# Reading the interface between a minibinder and XpaC

The starting design is a 79-residue minibinder that rests its second helix against a helical surface of Protein XpaC from Bacillus subtilis.

Target sequence: MQRFFHFLVWSLTSSATFVFIGILSFFGLNQSIFLSIVYGLASGAAVYIAGIWNARRLFLKKHELTGREYAYIKKNLEEARQKMVRLRKALFQAKSIQMFKQNAEMLRIVRRIYLLTKKEPKRFYQAERFFYQTLDSVVELTEKYAFLSSHPKKSKELSMSLSETRITLTELTKRLEEDLTQAMGDEIDELQFELDAAKHSLKK

Starting binder: SYEAFLAALRQFIRDYAAVVRSYTEMLRGIVEDFVAEGGPVSPRRIRRFERQLRRAKRIFEKSAVLQVLKFERKVLAVQ

Here is the predicted structure of the unmutated complex.
């Protein structure tokens, strides 16, 4: 979280540069106060914009993505974030003590896939099923479960449908675990490669 | 170079064909489920069928856009 405020530190640096150049312009150029303020504002804005551009460029190079590719992935990440808010609300509304551990695990897996992809947008290619299918299914089913389970009149058919929904949610949780494993795929393959290399060096 | 562009194009065709295949399998499953369900064709049943088709189309569109953006990245790397 403190690293997210890197732009805040950069903004403060830009502000200091703005003040310094404004002062120098006022004294060194014999210009009006108005013109000194304009030059200071323009210089500070330029430094701030350059800082944002450089940070964005370094991030894109680090993750080997184009700006358009990243923007598309970021849009899907924002959509997923909104769905996670819906999921949390639906789980809280359901108030099921029996499903509390499963609900916590489901939220944990969803959050972990989201954060993995947010930190390394390239992982989105390994997590497409989660973002396009699994998350939607989990959210929609949980919202319907929460709505119907709060209904005061519970017929035998409603109770059987709620039971089937709980079973399906358990299956979807297993699918979420698979999606998490797939999103972590590069790390597992890299570990296996390093294990193989270590195994060869130990034989000698 | 010309060979690197051709390699990127071949990869895109393979990846895009996989997206199309996935979409076709989703459509086939939706149609098979609709036919296998049997019984009268109610408005509720038609509406569910249409929703499933719309969802499959949306998934295809998202995957296809991503593959096009990946291809764009690979072409730019060749320049």
């Amino acid at each position: 979280m403190q690293r997210f405020f890197h732009f805040l530190v950069w903004s403060l640096t830009s502000s200091a540069t703005f003040v310094f150049i404004g002062i120098l312009s006022f004294f060194g150029l014999n210009q009006s106060i108005f013109l000194s303020i304009v030059y200071g504002l323009a210089s500070g804005a330029a430094v701030y914009i350059a800082g944002i551009w450089n940070a964005r460029r370094l991030f894109l190079k680090k993750h080997e993505l184009t700006g358009r590719e990243y923007a598309y992935i970021k849009k899907n990440l924002e959509e997923a974030r909104q769905k996670m808010v819906r999921l949390r609300k639906a789980l809280f509304q359901a108030k099921s003590i029996q499903m509390f551990k499963q609900n916590a695990e489901m939220l944990r897996i969803v959050r972990r896939i989201y954060l993995l992809t947010k930190k390394e947008p390239k992982r989105f290619y390994q997590a497409e099923r989660f973002f396009y299918q699994t998350l939607d299914s989990v959210v929609e089913l949980t919202e319907k479960y929460a709505f119907l389970s709060s209904h005061p009149k519970k017929s035998k058919e409603l109770s059987m449908s709620l039971s089937e929904t709980r079973i399906t949610l358990t299956e979807l949780t297993k699918r979420l675990e698979e999606d998490l494993t797939q999103a972590m795929g590069d790390e597992i393959d890299e570990l296996q490669f390093e294990l193989d290399a270590a195994k060869h060096s130990l034989k000698k | 170079s010309y060979e690197a562009f051709l390699a990127a194009l071949r990869q895109f065709i393979r990846d895009y064909a996989a997206v199309v295949r996935s979409y076709t399998e989703m459509l086939r499953g939706i149609v098979e489920d609709f036919v296998a369900e049997g019984g009268p064709v109610s408005p509720r049943r038609i509406r569910r069928f249409e929703r499933q088709l719309r969802r499959a189309k949306r998934i295809f569109e998202k995957s296809a856009v991503l593959q096009v953006l990946k291809f764009e990245r690979k072409v730019l790397a060749v320049q």

At the centre, binder Leu66 nestles among target Tyr72, Phe124, Tyr125 and Glu128. To one side, binder Arg55 hydrogen-bonds to target Gln133 and Ser137, and binder Lys62 pairs with target Glu79. To the other, binder Glu72 and Arg73 form salt bridges with target Arg68 and Glu69, respectively.

All structures and binding effects here are computed, with no experimental measurement behind them. Each variant makes substitutions in the parent sequence, the best binder so far, and is compared with it.

## p.Arg45Glu, p.Val65Lys and p.Gln67Lys

What do three charge changes on the second helix do?

Prediction: Computed binding is essentially unchanged, and the parent sequence stays. Binder Lys65 leans on target Tyr72 as valine did, and binder position 45 still has no lasting contact. Binder Lys67 turns a glancing contact with target Glu128 into a salt bridge, but binder Ser63 loses its hydrogen bond to that glutamate, perhaps offsetting the gain.

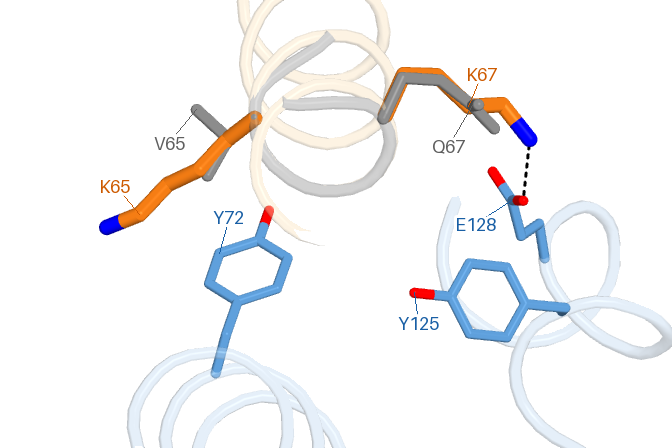
Binder p.Gln67Lys and p.Val65Lys, with old side chains gray, new ones orange, and target Tyr72, Tyr125 and Glu128 blue. In every panel, a dashed line is a polar contact in that particular model; the description keeps to bonds found in a majority of the models.

## p.Val65Leu, p.Leu69Tyr, p.Glu72Asp and p.Arg73Lys

What happens when side chains change size but keep their charges?

Prediction: Computed binding drops sharply, and the variant is discarded. In the parent sequence, these positions cover target Tyr72 and form salt bridges with target Arg68 and Glu69. The variant cannot be placed reliably. Crowding or shortened reach may contribute, but no substitution is tested alone.

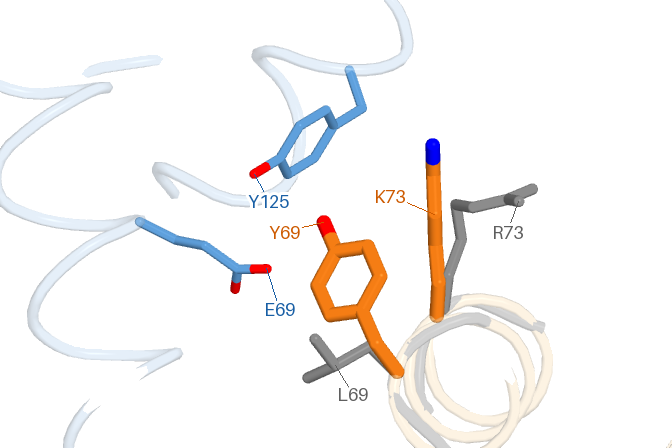
Binder p.Arg73Lys and p.Leu69Tyr with target Glu69 and Tyr125, the old binder overlaid on the new pose.

## p.Ser63Tyr

How does an aromatic ring fare in place of serine?

Prediction: It is predicted to impair binding and is not adopted. Binder Ser63 hydrogen-bonds to target Glu128, whereas tyrosine lies against target Glu128 and Tyr132 and hydrogen-bonds to target Gln133. Binder Ile59 loses target Tyr132, binder Arg73 loses target Leu65, and the first helix gains contacts elsewhere. This mixed exchange does not clearly explain the decline.

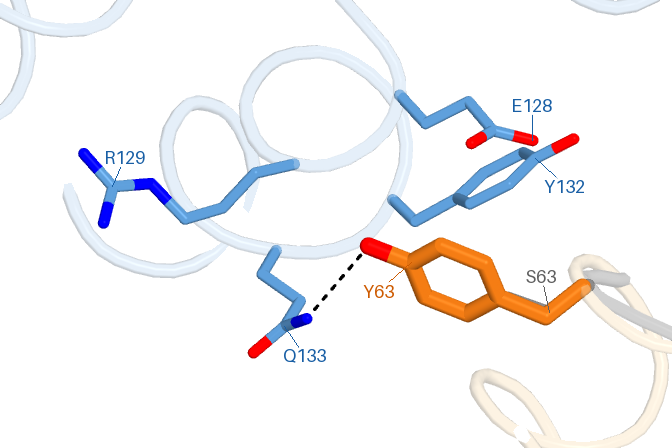
Binder p.Ser63Tyr with target Glu128, Arg129, Tyr132 and Gln133, the old binder overlaid on the new pose.

## p.Leu66Val

What follows from a shorter hydrophobic side chain at the centre?

Prediction: Predicted binding is greatly reduced, so leucine stays. Binder Leu66 reaches three aromatic rings, target Tyr72, Phe124 and Tyr125, while the valine variant finds no dependable placement. Valine probably cannot fill that space, and its branching near the backbone also suits a helix less well.

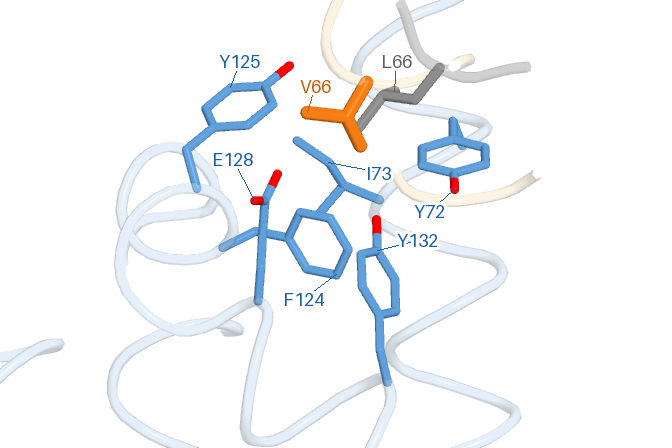
Binder p.Leu66Val with target Tyr72, Ile73, Phe124, Tyr125, Glu128 and Tyr132.

## p.Gly29Ser, p.Val65Lys, p.Gln67Arg and p.Leu76Glu

What comes of making these four positions more polar or charged?

Prediction: Computed binding goes up, and all four substitutions enter the parent sequence. Binder Arg67 forms a salt bridge with target Glu128, which glutamine only grazes. The other binder positions behave as before: 65 rests on target Tyr72, 76 brushes target Thr66, and 29 has no stable contact. The bridge may help, as may replacing a flexible glycine in a helix, but their effects cannot be separated.

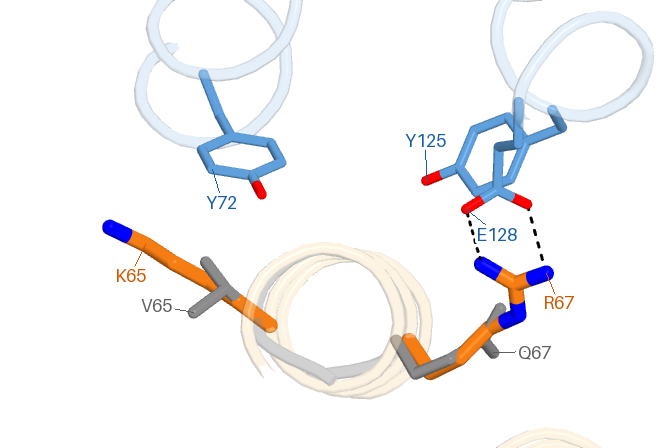
Binder p.Val65Lys and p.Gln67Arg with target Tyr72, Tyr125 and Glu128.

## p.Ala7Glu, p.Arg67Gln and p.Lys70Arg

What if glutamine returns alongside two other substitutions?

Prediction: The set is predicted to be harmful and is dropped. Binder position 67 gives up its salt bridge with target Glu128. Binder Arg70 meets target Tyr125 as lysine did, and binder position 7 stays off the interface. New salt bridges to target Glu140 and Arg68 appear elsewhere, apparently without compensating.

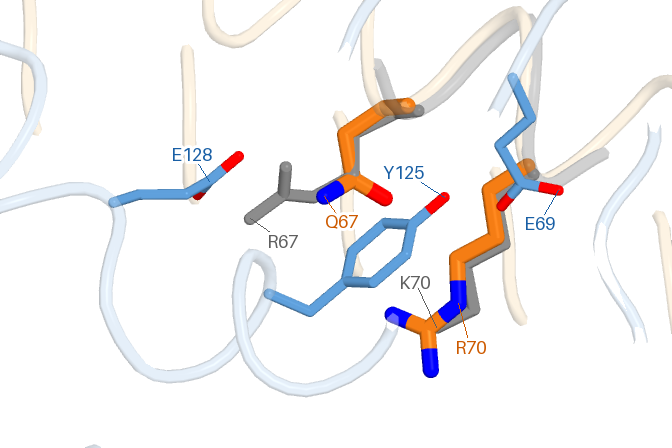
Binder p.Lys70Arg and p.Arg67Gln with target Glu69, Tyr125 and Glu128.

## p.Lys74Asp

Does reversing a charge outside the contact surface matter?

Prediction: Predicted binding is slightly improved, and Asp74 joins the parent sequence. Neither side chain holds a steady contact with the target. The binder shifts its seating, but the contacts do not explain the small gain.

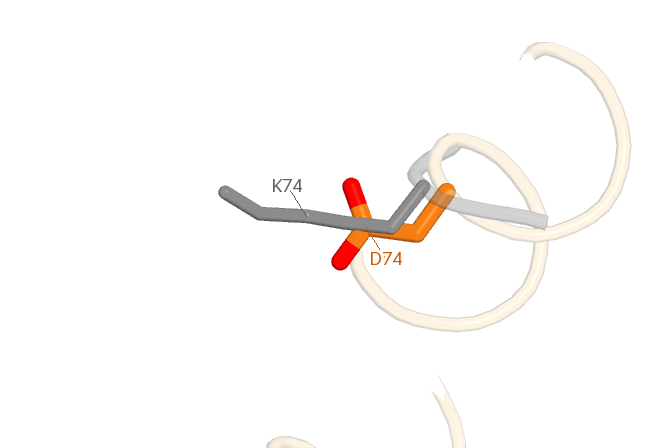
Binder p.Lys74Asp, with no target residue near enough to draw.

## p.Arg67Tyr

How does tyrosine compare with arginine here?

Prediction: Computed binding goes down slightly, so arginine remains. The salt bridge to target Glu128 becomes a hydrogen bond, and the ring settles against target Tyr125 and Glu128. These contacts seem to replace most of what the charge pair offers.

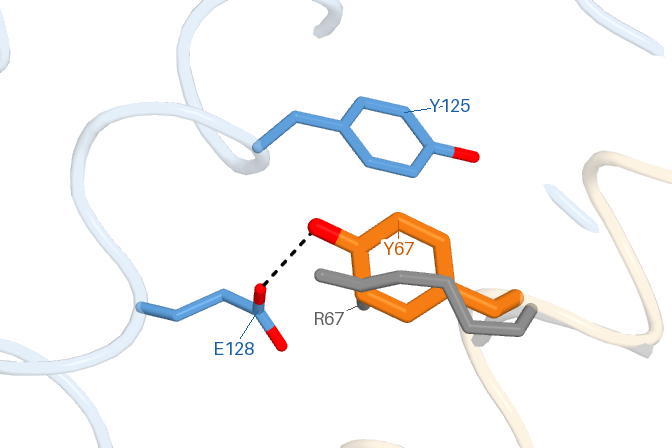
Binder p.Arg67Tyr with target Tyr125 and Glu128.

## p.Met26Ser, p.Leu66Met and p.Arg67Ala

What results from a central methionine and two shortened side chains?

Prediction: The combination is predicted to impair binding severely and is rejected. No trustworthy bound arrangement emerges. Alanine cannot bridge to target Glu128, and flexible methionine may fit the target's aromatic cluster less snugly than leucine. Binder Met26 only skims target Gln133 beforehand, though its replacement could also contribute.

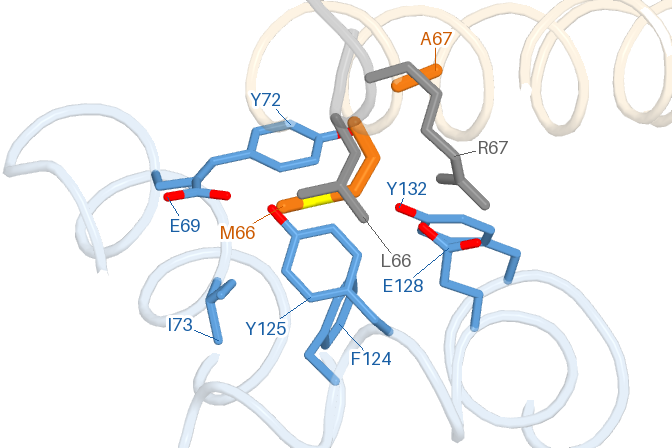
Binder p.Leu66Met and p.Arg67Ala with target Glu69, Tyr72, Ile73, Phe124, Tyr125, Glu128 and Tyr132.

## p.Arg55Lys, p.Lys62Phe and p.Leu66Lys

What happens when charged and hydrophobic groups are rearranged along the helix?

Prediction: Computed binding falls steeply, leaving the parent sequence in place. The variant's position on the target is uncertain. Plausibly, binder Lys66 brings a charge into a site suited to leucine, while binder Phe62 cannot pair with target Glu79. Binder Lys55 may also miss arginine's hydrogen bonds.

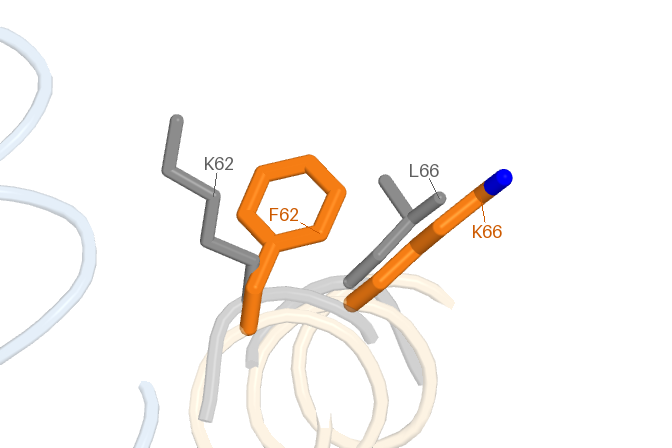
Binder p.Leu66Lys and p.Lys62Phe, the old binder overlaid on the new pose, with no target residue near enough to draw.

## p.Met26Arg, p.Val41Pro and p.Ser63Tyr

How does tyrosine at binder position 63 fare with changes in the first helix and loop?

Prediction: Together they are predicted to improve binding, and all three are carried forward. In a shifted pose, binder Tyr63 lies against target Glu128 and Tyr132, which serine scarcely reaches, and hydrogen-bonds to target Gln133. Binder Arg26 only skims target Gln133, as methionine did, and binder position 41 remains uninvolved. The tyrosine's contacts match those in the earlier, unfavorable variant, suggesting that the surrounding sequence matters.

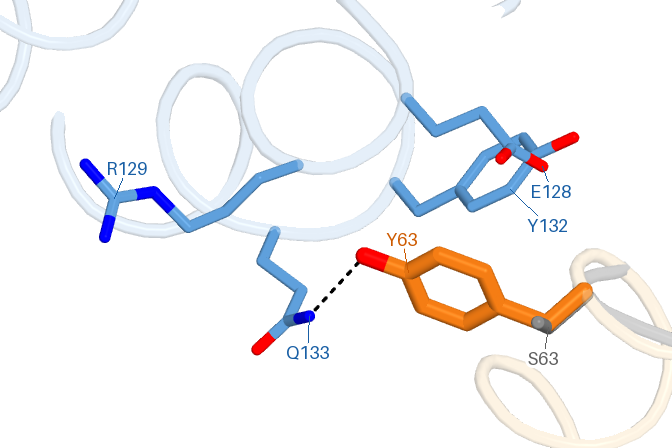
Binder p.Ser63Tyr with target Glu128, Arg129, Tyr132 and Gln133, the old binder overlaid on the new pose.

## p.Tyr63Ser

What does restoring serine alone do?

Prediction: Predicted binding is reduced, so tyrosine is retained. Serine loses the hydrogen bond to target Gln133 and most contact with target Glu128 and Tyr132, and the pose moves. This isolates a benefit of binder Tyr63 in the present background, probably from filling space that serine leaves open.

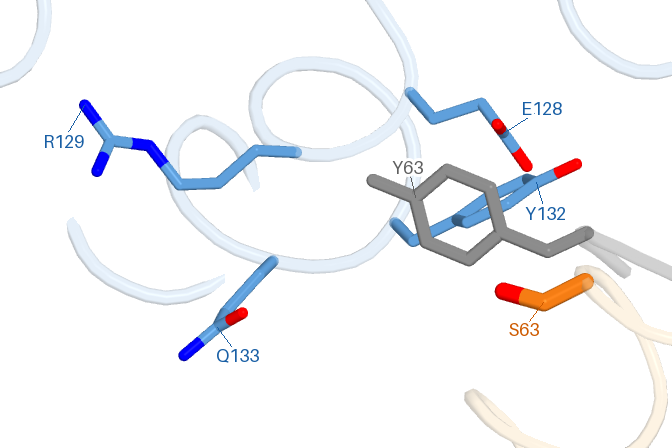
Binder p.Tyr63Ser with target Glu128, Arg129, Tyr132 and Gln133.

## p.Arg55Met, p.Lys62Val, p.Arg73Gln and p.Glu76Asp

What if three positive side chains become neutral and an acidic one shortens?

Prediction: This is predicted to be very harmful, and nothing is kept. In the parent sequence, binder Arg55, Lys62 and Arg73 pair with target Glu140, Glu79 and Glu69, respectively, while binder Glu76 hardly reaches target Arg57. The variant has no convincing placement, plausibly because three salt bridges become impossible at once.

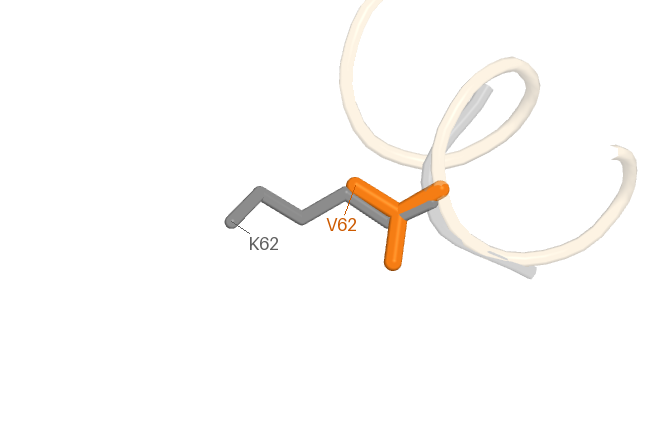
Binder p.Lys62Val, the old binder overlaid on the new pose, with no target residue near enough to draw.

## p.Thr24Ile, p.Tyr63Ser, p.Lys65Glu and p.Arg67Glu

How do two charge reversals combine with isoleucine and serine?

Prediction: Computed binding goes far down, and the parent sequence stands. No pose is reliable enough to read contacts from. Binder Glu67 may repel target Glu128, arginine's former partner, compounding the loss of binder Tyr63. Beforehand, binder Lys65 rests on target Tyr72 and binder Thr24 has no lasting contact; their share is unknown.

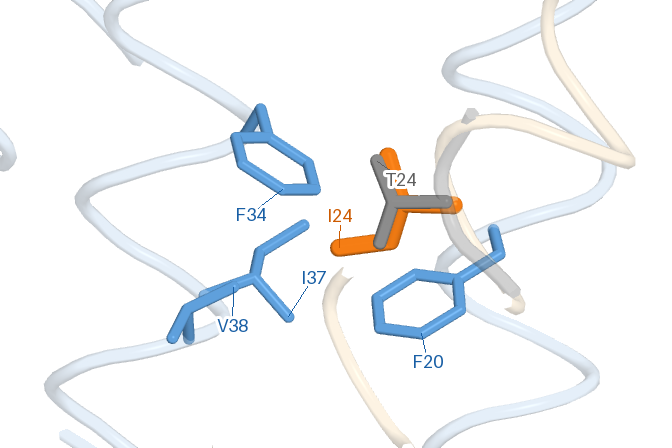
Binder p.Thr24Ile with target Phe20, Phe34, Ile37 and Val38, the old binder overlaid on the new pose.

## p.Pro41Val

What does returning valine to the loop do?

Prediction: It is predicted to be harmless but offers no gain, so proline stays. Neither residue steadily touches the target. Although the pose shifts and the first helix gains contacts, binder Pro41 appears dispensable.

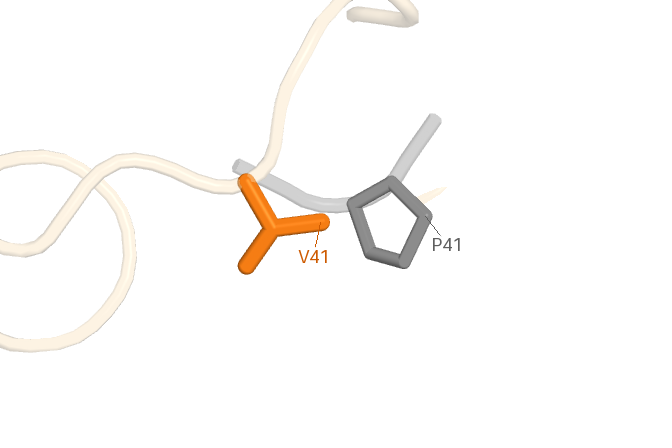
Binder p.Pro41Val, with no target residue near enough to draw.

## What XpaC wants from a binder

The best design carries p.Met26Arg, p.Gly29Ser, p.Val41Pro, p.Ser63Tyr, p.Val65Lys, p.Gln67Arg, p.Lys74Asp and p.Leu76Glu. Its predicted binding is greatly improved over the start, and its interface is modelled with confidence.

Final binder: SYEAFLAALRQFIRDYAAVVRSYTERLRSIVEDFVAEGGPPSPRRIRRFERQLRRAKRIFEKYAKLRVLKFERDVEAVQ

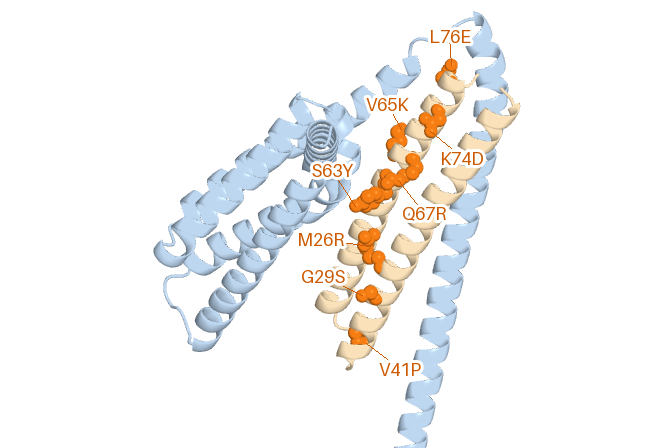
The final complex, with the target pale blue, the binder pale orange and side chains that differ from the start as orange spheres.

The predictions favor leucine at binder position 66, seated against target Tyr72, Phe124 and Tyr125, with binder Leu69 and Lys70 extending the packing. Around it they favor complementary charges: binder Arg55, Arg58, Lys62, Arg67 and Arg73 meet target Glu140, Asp136, Glu79, Glu128 and Glu69, respectively, and binder Glu72 meets target Arg68. Of these charged residues, only binder Arg67 is tested alone, and it edges out tyrosine. Binder Tyr63 is favored in the final background, though not in the starting one.

The predictions argue against shortening binder Leu66 to valine. Less specifically, because the evidence comes from combined substitutions, they discourage methionine or lysine there, and shortening, neutralizing or reversing several of the flanking charged side chains together.